User: My target is a putative carboxymethylenebutenolidase from Synechocystis sp. Where does my antibody Fv sit on it?

Target: MTVDIKTTLVTIPNQNLQIAGYLAEPVAVGQYPVVIVIQEIFGVNSHIRDVTERVAKEGYVAIAPAIYQRQAPGFEEGYTPEGIEAGRKLKDQTSSAEILSDLEATIAYAQTLPNVKPEEVGLIGFCFGGWIVYLGASLPTVKATASFYGAGIPHWAPGTAEPPITYTDKIQGTLYAFFGLEDTSIPMADTEQIEQALTKYQVNHKIFRYPGADHGFFCDQRASYNAEAAADAWQKVKQLFQTELK

Starting design: VH: QVQLVQSGAEVKKPGSSVKVSCKASGGTFYSYYINWVRQAPGQGLEWMGGIIPIFGTANYAQKFQGRVTITADKSTSTAYMELSSLRSEDTAVYYCARDKTNLWSGYSGMDVWGQGTTVTVSS VL: QSVLTQPPSASGTPGQRVTISCSGSSSNIGSDYVNWYQQLPGTAPKLLIYDNNQRPSGVPDRFSGSKSGTSASLAISGLQSEDEADYYCAAWDSSLTGYVFGGGIKLTVL

Predicted structure:
């Protein structure tokens, strides 16, 4: 049962930085868990805003912070060769420490909102955002994480940082990871390494692998959309958040 | 092992069009940037344009803008390049080539090439 | 006509080290990865180097790439007769929004 929502452009303070944020929240009076929605390489674009609203319609305060605030304020791109070039270069200029700091700042900002339950934090992210939310799952306040087609989790980080898989021992919440079997940016071996790491450190988790689905299968604004995989994955996300965010 | 197999040689008259196909087998091409590169006799490599089949979007070198159309068909794992208003200087071997990296790593180079399609434009 | 500049030819003798240069600009080599292709007569090009200095599986380690500023180099050590070919540098160019190639360099093994 979906609820009526309102949306607001907000500013999330983090020390000297003012992070742009897209906020979607239920209109009805209440206390709602918070879910942070993390962009792909393209910024907080129409797809990410749509997902933020969909999460809010399920009874959450949903917020999408601009991950590229330091590199390119206001960056937003569509699904074009130019957008890939620009977004990939910005991804490579990020810092894992700054990403974690900005996630903490986003959580702190959400806790100033009168309709947010304290201590009830979920993450959902796509592609680069799937990578980010895996890393962000290491934050102790995060109870539920939905990581969609996160490339490079076992072996990539910007600069000289360690890849997100090395933070697996710090994950205290539940993590669901979603992969398309046709996704060549994420070899089967990478998904197996992730599953092995989550098992080794006794993280409560599930790995969902979708035959016939490719990278970006959840995005209904481009040719990679796979309706059956997206619908099943969305059901799993709703179950995860309903179970873990109270 | 992915292979790109192109359509056969063509002889065309000036002013006509040619449509070259590029079929992927033994692997996927849908999430890769698929390039079209040509080489006139005795000349170097010239990039014409490319398509991201997973997004359904194409871009073109400015020299060919308005004359080239690049498309892809997921169901047949095939990309197409159509060049219109042919001239004698369009005589070349036309290659399709898959970028080595997918969307995550960006444009790292073309690791799989088709065998080439010779197009001869003569009156 | 080529956006990236390569000398038209180079030569070496078996066993020598040769270096093949490529010059570009801040919109291509200066801001993006350089890749190199080998083309034997009558064949499609073959990727030799990607991401400035990485070799695909099956490419011998006597081939190496490097990049400095807006220039790139391909080095071939222990030159062999089968290395006689045309060599092209390429990069994505952000101002043109696409790949650009060098004009090619013919390597002769004497």
């Amino acid at each position: 049962m979906t609820v009526d929502i309102k949306t607001t452009l907000v500013t999330i303070p983090n020390q000297n930085l003012q992070i742009a944020g897209y906020l979607a929240e239920p209109v009805a009076v209440g206390q709602y868990p918070v879910v942070i929605v993390i962009q792909e390489i393209f910024g907080v674009n129409s797809h990410i805003r749509d997902v933020t609203e969909r999460v809010a319609k399920e009874g959450y305060v949903a917020i999408a912070p601009a991950i590229y605030q330091r590199q390119a304020p206001g960056f937003e791109e569509g699904y074009t060769p130019e957008g890939i070039e620009a977004g990939r270069k910005l991804k490579d200029q990020t810092s894992s420490a700054e990403i974690l700091s900005d996630l903490e700042a986003t959580i702190a900002y959400a806790q100033t909102l009168p309709n947010v339950k304290p201590e009830e934090v979920g993450l959902i992210g796509f592609c680069f955002g799937g990578w980010i939310v895996y890393l962000g799952a290491s934050l102790p306040t995060v109870k539920a994480t939905a990581s969609f087609y996160g490339a490079g989790i076992p072996h990539w980080a910007p600069g000289t940082a360690e890849p997100p898989i090395t933070y697996t021992d710090k994950i205290q919440g539940t993590l669901y990871a979603f992969f398309g079997l046709e996704d060549t940016s994420i070899p089967m071996a990478d998904t197996e390494q992730i599953e092995q790491a989550l098992t080794k450190y006794q993280v409560n988790h599930k790995i969902f692998r979708y035959p016939g689905a490719d990278h970006g299968f959840f995005c209904d604004q481009r040719a990679s959309y796979n309706a059956e995989a997206a619908a099943d994955a969305w059901q799993k996300v709703k179950q995860l958040f309903q179970t873990e965010l109270k | 092992q992915v292979q790109l197999v192109q359509s056969g040689a063509e002889v065309k008259k000036p002013g006509s069009s040619v449509k070259v196909s590029c079929k992927a087998s033994g692997g996927t091409f849908y999430s890769y940037y698929i390039n079209w590169v040509r080489q006139a006799p005795g000349q170097g490599l010239e990039w014409m344009g490319g398509i991201i089949p997973i997004f359904g979007t194409a871009n073109y070198a400015q020299k060919f803008q308005g004359r080239v159309t690049i498309t892809a068909d997921k169901s047949t794992s095939t990309a197409y390049m159509e060049l219109s208003s042919l001239r004698s200087e369009d005589t070349a071997v036309y290659y399709c080539a898959r970028d080595k990296t997918n969307l995550w790593s960006g444009y790292s180079g073309m690791d799989v090439w088709g065998q080439g399609t010779t197009v001869t434009v003569s009156s | 006509q080529s956006v990236l500049t390569q000398p038209p030819s180079a030569s070496g003798t078996p066993g020598q080290r040769v270096t093949i240069s490529c010059s570009g600009s801040s919109s291509n080599i200066g801001s993006d990865y350089v890749n190199w292709y080998q083309q034997l007569p009558g064949t499609a090009p073959k990727l030799l180097i990607y991401d400035n200095n990485q070799r695909p599986s099956g490419v011998p380690d006597r081939f190496s790439g490097s990049k400095s500023g807006t220039s790139a180099s391909l080095a071939i050590s222990g030159l062999q007769s089968e290395d006689e070919a045309d060599y092209y540098c390429a990069a994505w160019d952000s101002s043109l929004t696409g790949y650009v190639f060098g004009g090619g360099i013919k390597l002769t093994v004497l």

Model: It covers a helical stretch of the target, including Pro81, Glu82, Ile84, Glu85 and Lys89, and loops bearing Phe42, Thr184, Asp214 and Arg222. All structures and binding effects here are computed predictions, not experimental findings.

Binder residues are marked HC (heavy chain) or LC (light chain); unmarked residues are the target's. Numbering is sequential along each chain.

User: How does histidine in place of HC Tyr32 affect recognition of the target?

Model: This CDR-H1 tyrosine rests against Thr184. Predicted recognition looks essentially the same, so the starting design remains the incumbent, our best so far. Histidine only grazes Thr184, and hydrogen bonds lost nearby may be offset by a new one from HC Thr28 to Asp214.

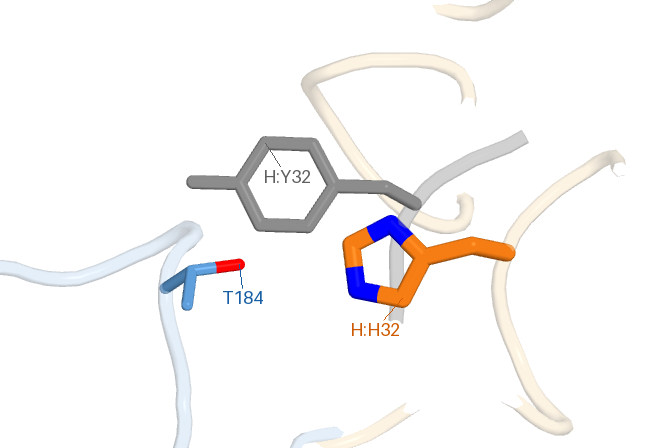
Histidine (orange) in place of HC Tyr32 (gray), beside target Thr184 (blue). Dashes in these pictures mark polar contacts in a single prediction; the text counts only contacts that most of the models share.

User: Is glutamine in place of HC Asn102 deleterious to binding?

Model: This CDR-H3 asparagine hydrogen-bonds to the Thr184 backbone and touches Ser185. Yes, the mutation is predicted to be deleterious, and it is dropped. Glutamine cannot be placed reliably; its extra methylene may be too much for this spot.

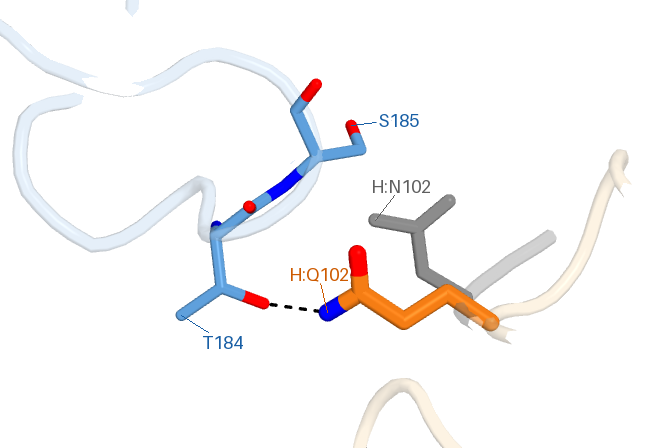
Glutamine in place of HC Asn102, with target Thr184 and Ser185.

User: True or false: aspartate in place of HC Leu103 would boost affinity.

Model: The leucine, also in CDR-H3, contacts Ile84. False; modelled affinity stays level, and the incumbent stands. Aspartate meets Ile41 and Phe42 and forms a salt bridge with Arg222. Repulsion from Glu40 and lost HC Tyr107 contacts may cancel that gain.

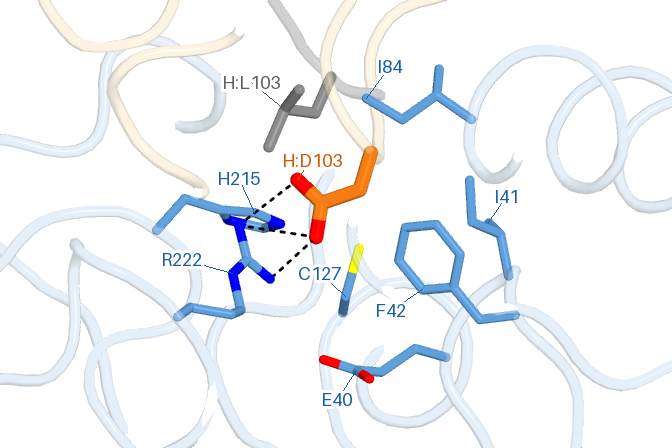
Aspartate in place of HC Leu103, with target Glu40, Phe42, Ile84 and Arg222.

User: Does aspartate in place of HC Asn102 make this a better binder?

Model: The incumbent's asparagine still engages Ser185 and the Thr184 backbone. Yes, in the predictions it does, and this variant becomes the incumbent. Aspartate keeps the size and the Ser185 contact but loses the hydrogen bond, while HC Thr57 reaches Thr80. These contacts do not clearly explain the gain.

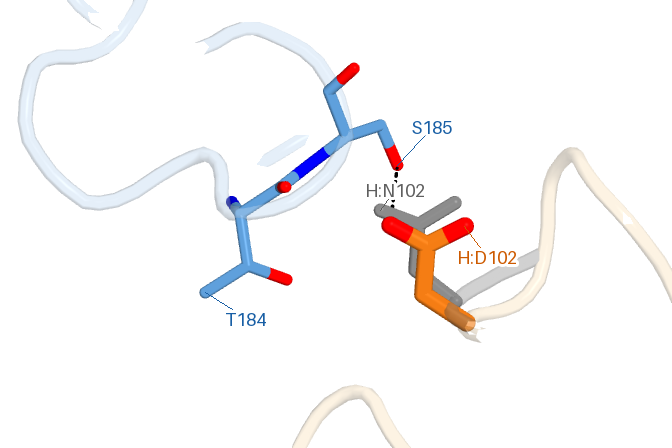
Aspartate in place of HC Asn102, with target Thr184 and Ser185.

User: Does methionine in place of HC Leu103, with arginine in place of LC Trp92, weaken binding?

Model: The leucine touches Ile84; the CDR-L3 tryptophan lies against Glu85 and hydrogen-bonds to it. Yes, predicted binding weakens, and neither is kept. Both new side chains have uncertain positions. Losing the broad indole ring may matter, but neither mutation can be blamed alone.

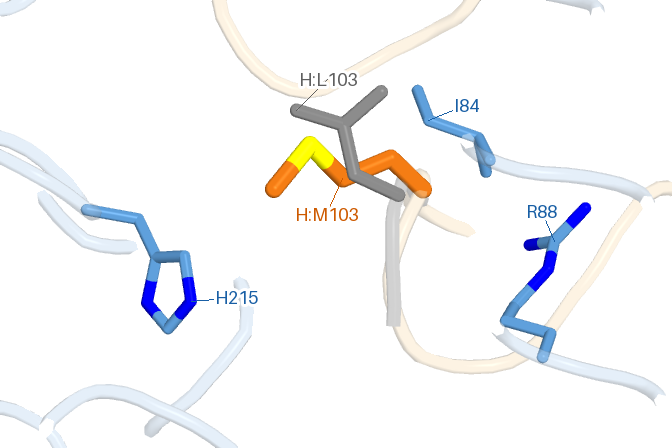
Methionine in place of HC Leu103, with target Ile84, Arg88 and His215.

User: What is the expected binding outcome of aspartate in place of HC Asn59?

Model: This CDR-H2 asparagine sits against Pro81. Expect greatly diminished binding, so asparagine stays. No dependable geometry emerges for aspartate, though its negative charge is plausibly repelled by nearby Glu82.

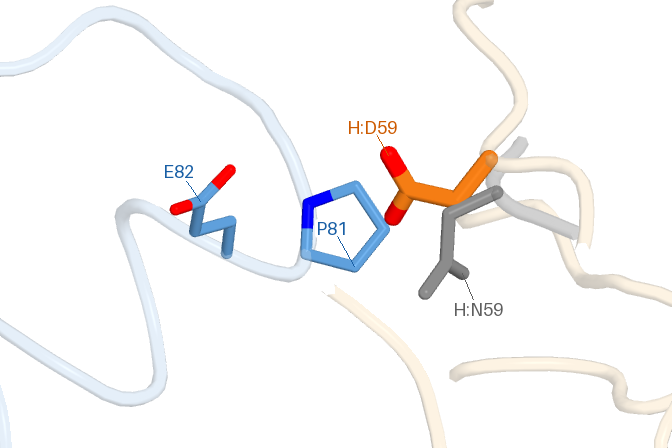
Aspartate in place of HC Asn59, with target Pro81 and Glu82.

User: What does tyrosine in place of HC Ser31 do to recognition?

Model: This CDR-H1 serine hydrogen-bonds to Thr184. Predicted recognition suffers badly, and the incumbent holds. The tyrosine's placement is unresolved; a bulky ring may not fit where a small hydroxyl approaches the target loop.

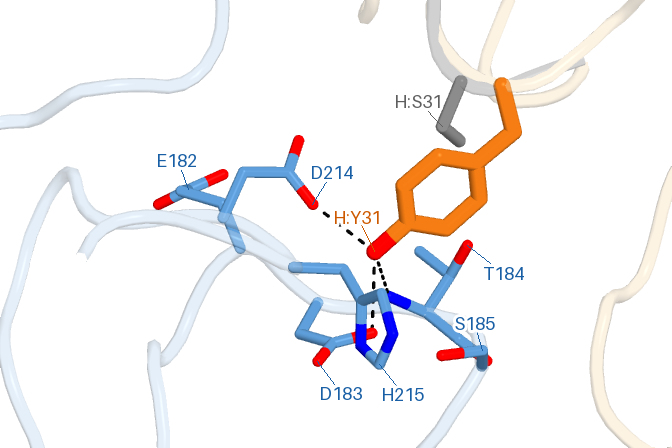
Tyrosine in place of HC Ser31, with target Glu182, Thr184 and Asp214.

User: Is isoleucine in place of HC Leu103, with histidine in place of LC Thr97, deleterious?

Model: The leucine meets Ile84, and the CDR-L3 threonine meets Glu82. No; the pair is predicted to be highly advantageous and joins HC Asp102 in the incumbent. Both positions keep their partners, and HC Phe55 gains a backbone hydrogen bond with Ala223. A closer fit against the helix is possible, but the contacts explain little, and the credit cannot be divided.

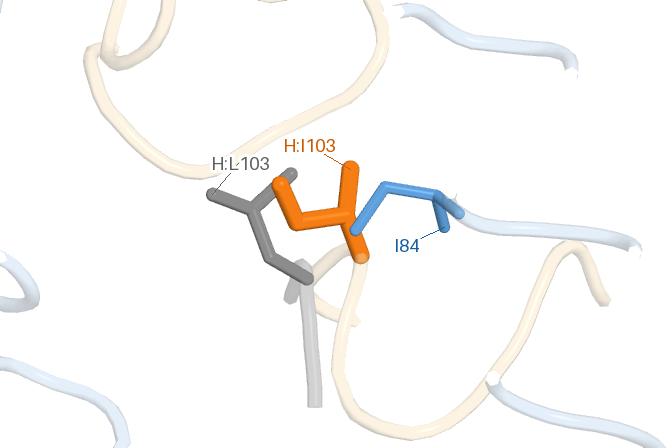
Isoleucine in place of HC Leu103, with target Ile84.

User: True or false: histidine in place of HC Ile54, with leucine in place of LC Ser94, would boost affinity.

Model: The CDR-H2 isoleucine nestles against Asp214, His215 and Ser224; the CDR-L3 serine has no steady partner. False; computed affinity falls sharply, and both mutations are discarded. Histidine adds hydrogen bonds to those same residues, and leucine touches Lys89. HC Phe55 loses its Ala223 bond and HC Tyr30 leaves Asp214. Burying a polar ring may cost more than its bonds repay, although this variant does not isolate it.

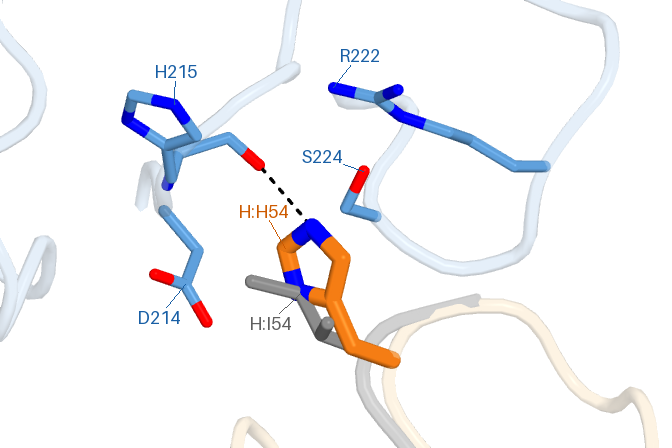
Histidine in place of HC Ile54, with target Asp214, His215 and Ser224.

User: Does glutamate in place of HC Phe55, with histidine in place of HC Asn59, make a better binder?

Model: The CDR-H2 phenylalanine lies among Phe42, Tyr79, Thr80, Ile84 and Arg222; the asparagine touches Pro81 and Glu82. No, a much worse one by prediction, so the incumbent stays. Glutamate has only a salt bridge with Arg222, while histidine retains Pro81 and hydrogen-bonds to Glu82. A charge pair probably cannot replace such extensive aromatic packing, though histidine may share responsibility.

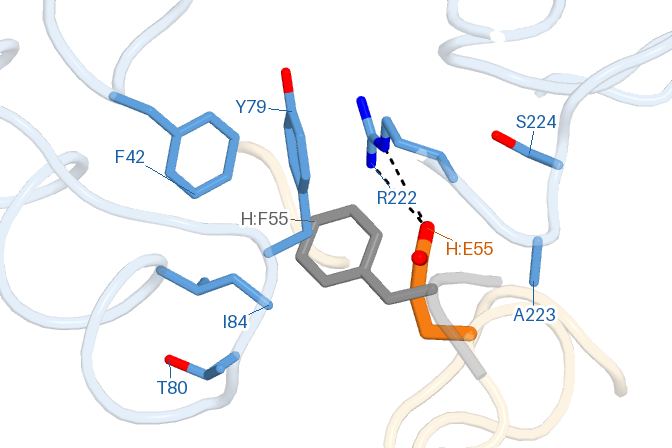
Glutamate in place of HC Phe55, with target Phe42, Tyr79, Ile84 and Arg222.

User: Does aspartate in place of LC Ser94, with alanine in place of LC His97, weaken binding?

Model: The serine lacks a stable contact, and the histidine leans on Glu82. No, predicted binding strengthens, and both mutations enter the incumbent. Aspartate forms a salt bridge with Lys89, alanine still touches Glu82, and HC Asn59 gains a hydrogen bond to Glu82. The charge pairing plausibly helps, as might the room alanine frees.

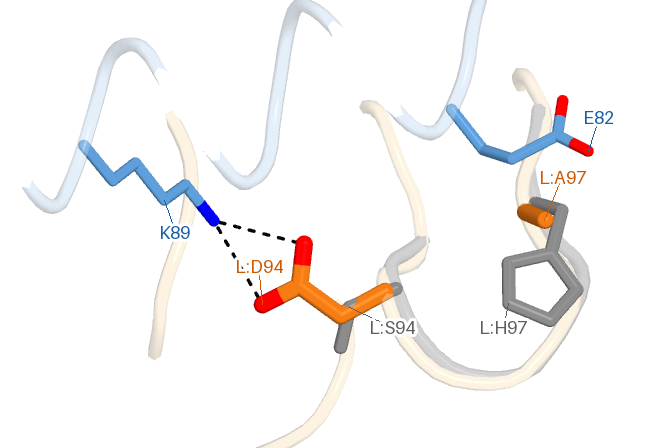
Aspartate in place of LC Ser94 and alanine in place of LC His97, with target Glu82 and Lys89.

User: What is the expected outcome of lysine in place of HC Tyr30, with tyrosine in place of HC Ile52?

Model: The CDR-H1 tyrosine contacts Asp214; the CDR-H2 isoleucine covers Pro81 and Ile84. Expected binding is greatly diminished, so neither carries forward. Lysine pairs with Asp214, and the new tyrosine keeps the helix contacts while hydrogen-bonding to Arg88. However, HC Ile54 loses His215 and its Ser224 backbone bond, and HC Phe55 loses Phe42, suggesting that the pair unsettles CDR-H2.

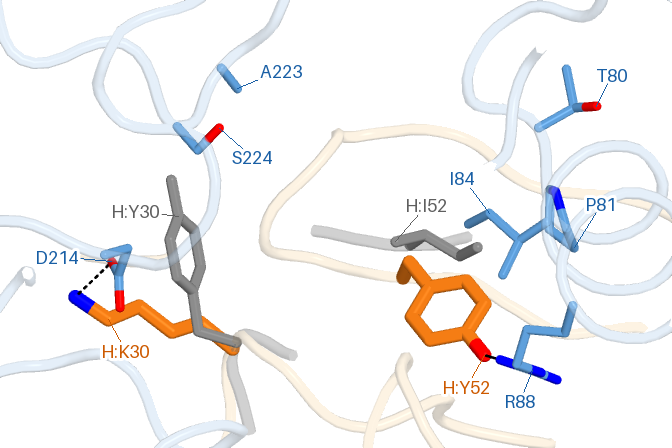
Lysine in place of HC Tyr30 and tyrosine in place of HC Ile52, with target Pro81, Ile84, Arg88 and Asp214.

User: How does tryptophan in place of HC Ile54 affect recognition?

Model: The isoleucine fits against Asp214, His215 and Ser224. Modelled recognition suffers severely, and isoleucine stays. Tryptophan keeps those partners and hydrogen-bonds to Asp214, but HC Phe55 loses Phe42 and its Ala223 bond, and HC Trp104 loses Cys127. As with histidine here, a ring may displace its neighbours.

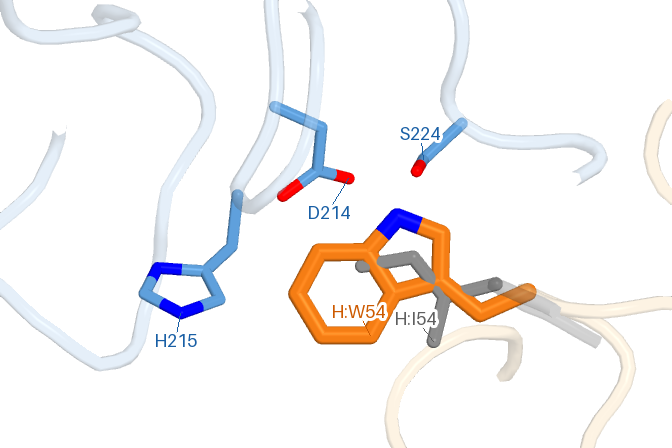
Tryptophan in place of HC Ile54, with target Asp214, His215 and Ser224.

User: Is leucine in place of HC Gly56, with asparagine in place of HC Tyr107, deleterious?

Model: The CDR-H2 glycine just brushes Ala223; the CDR-H3 tyrosine spans Pro81, Ile84 and Glu85, hydrogen-bonding to the Pro81 backbone. Yes, the pair is predicted to be strongly deleterious and is rejected. Neither replacement can be located with confidence. Crowding at the glycine site, lost aromatic packing, or both could be responsible.

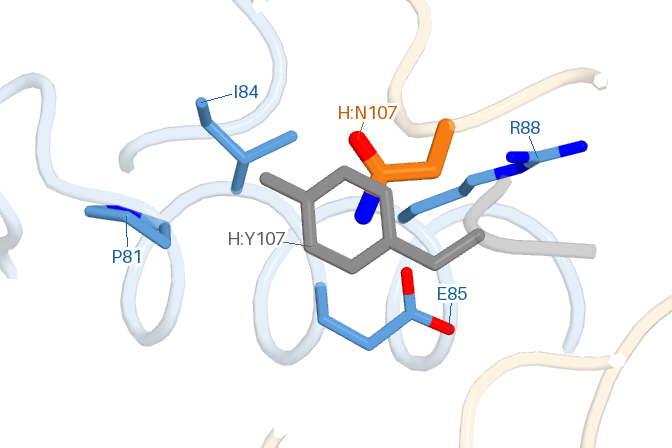
Asparagine in place of HC Tyr107, with target Pro81, Ile84, Glu85 and Arg88.

User: Which design is best overall?

Model: The incumbent carrying HC Asp102, HC Ile103, LC Asp94 and LC Ala97. It is predicted to bind far better than the start, with a confidently modelled interface.

Final design: VH: QVQLVQSGAEVKKPGSSVKVSCKASGGTFYSYYINWVRQAPGQGLEWMGGIIPIFGTANYAQKFQGRVTITADKSTSTAYMELSSLRSEDTAVYYCARDKTDIWSGYSGMDVWGQGTTVTVSS VL: QSVLTQPPSASGTPGQRVTISCSGSSSNIGSDYVNWYQQLPGTAPKLLIYDNNQRPSGVPDRFSGSKSGTSASLAISGLQSEDEADYYCAAWDDSLAGYVFGGGIKLTVL

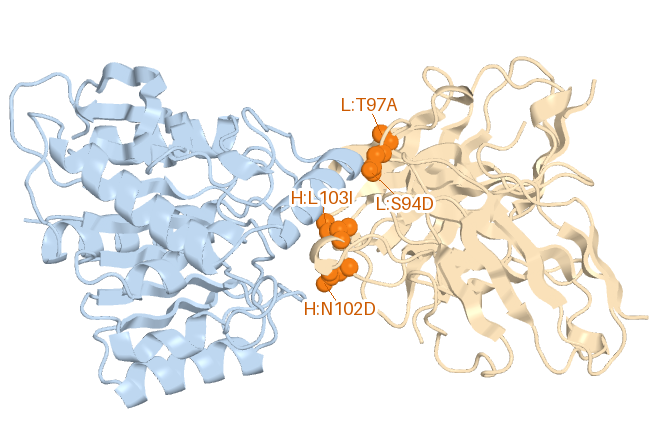
The final complex, with the target pale blue, the binder pale orange and the changed side chains as orange spheres.

User: What does this target want from a binder?

Model: The predictions favor hydrophobic cover for Pro81 and Ile84, shared among HC Ile52, HC Ile103 and the rings of HC Tyr33, HC Phe55, HC Trp104 and HC Tyr107, with LC Trp92 against Glu85. Along the target loops, they favor aliphatic HC Ile54, small HC Ser31 and short, acidic HC Asp102. Near Glu82 they prefer neutral HC Asn59, and they favor small LC Ala97 together with acidic LC Asp94 facing Lys89.

They disfavor rings replacing HC Ser31 or HC Ile54, glutamine at HC position 102 and negative charge at HC position 59. Paired mutations that remove central aromatics also fare poorly. Variants that add hydrogen bonds or salt bridges while disturbing CDR-H2 packing are predicted to lose more than they gain.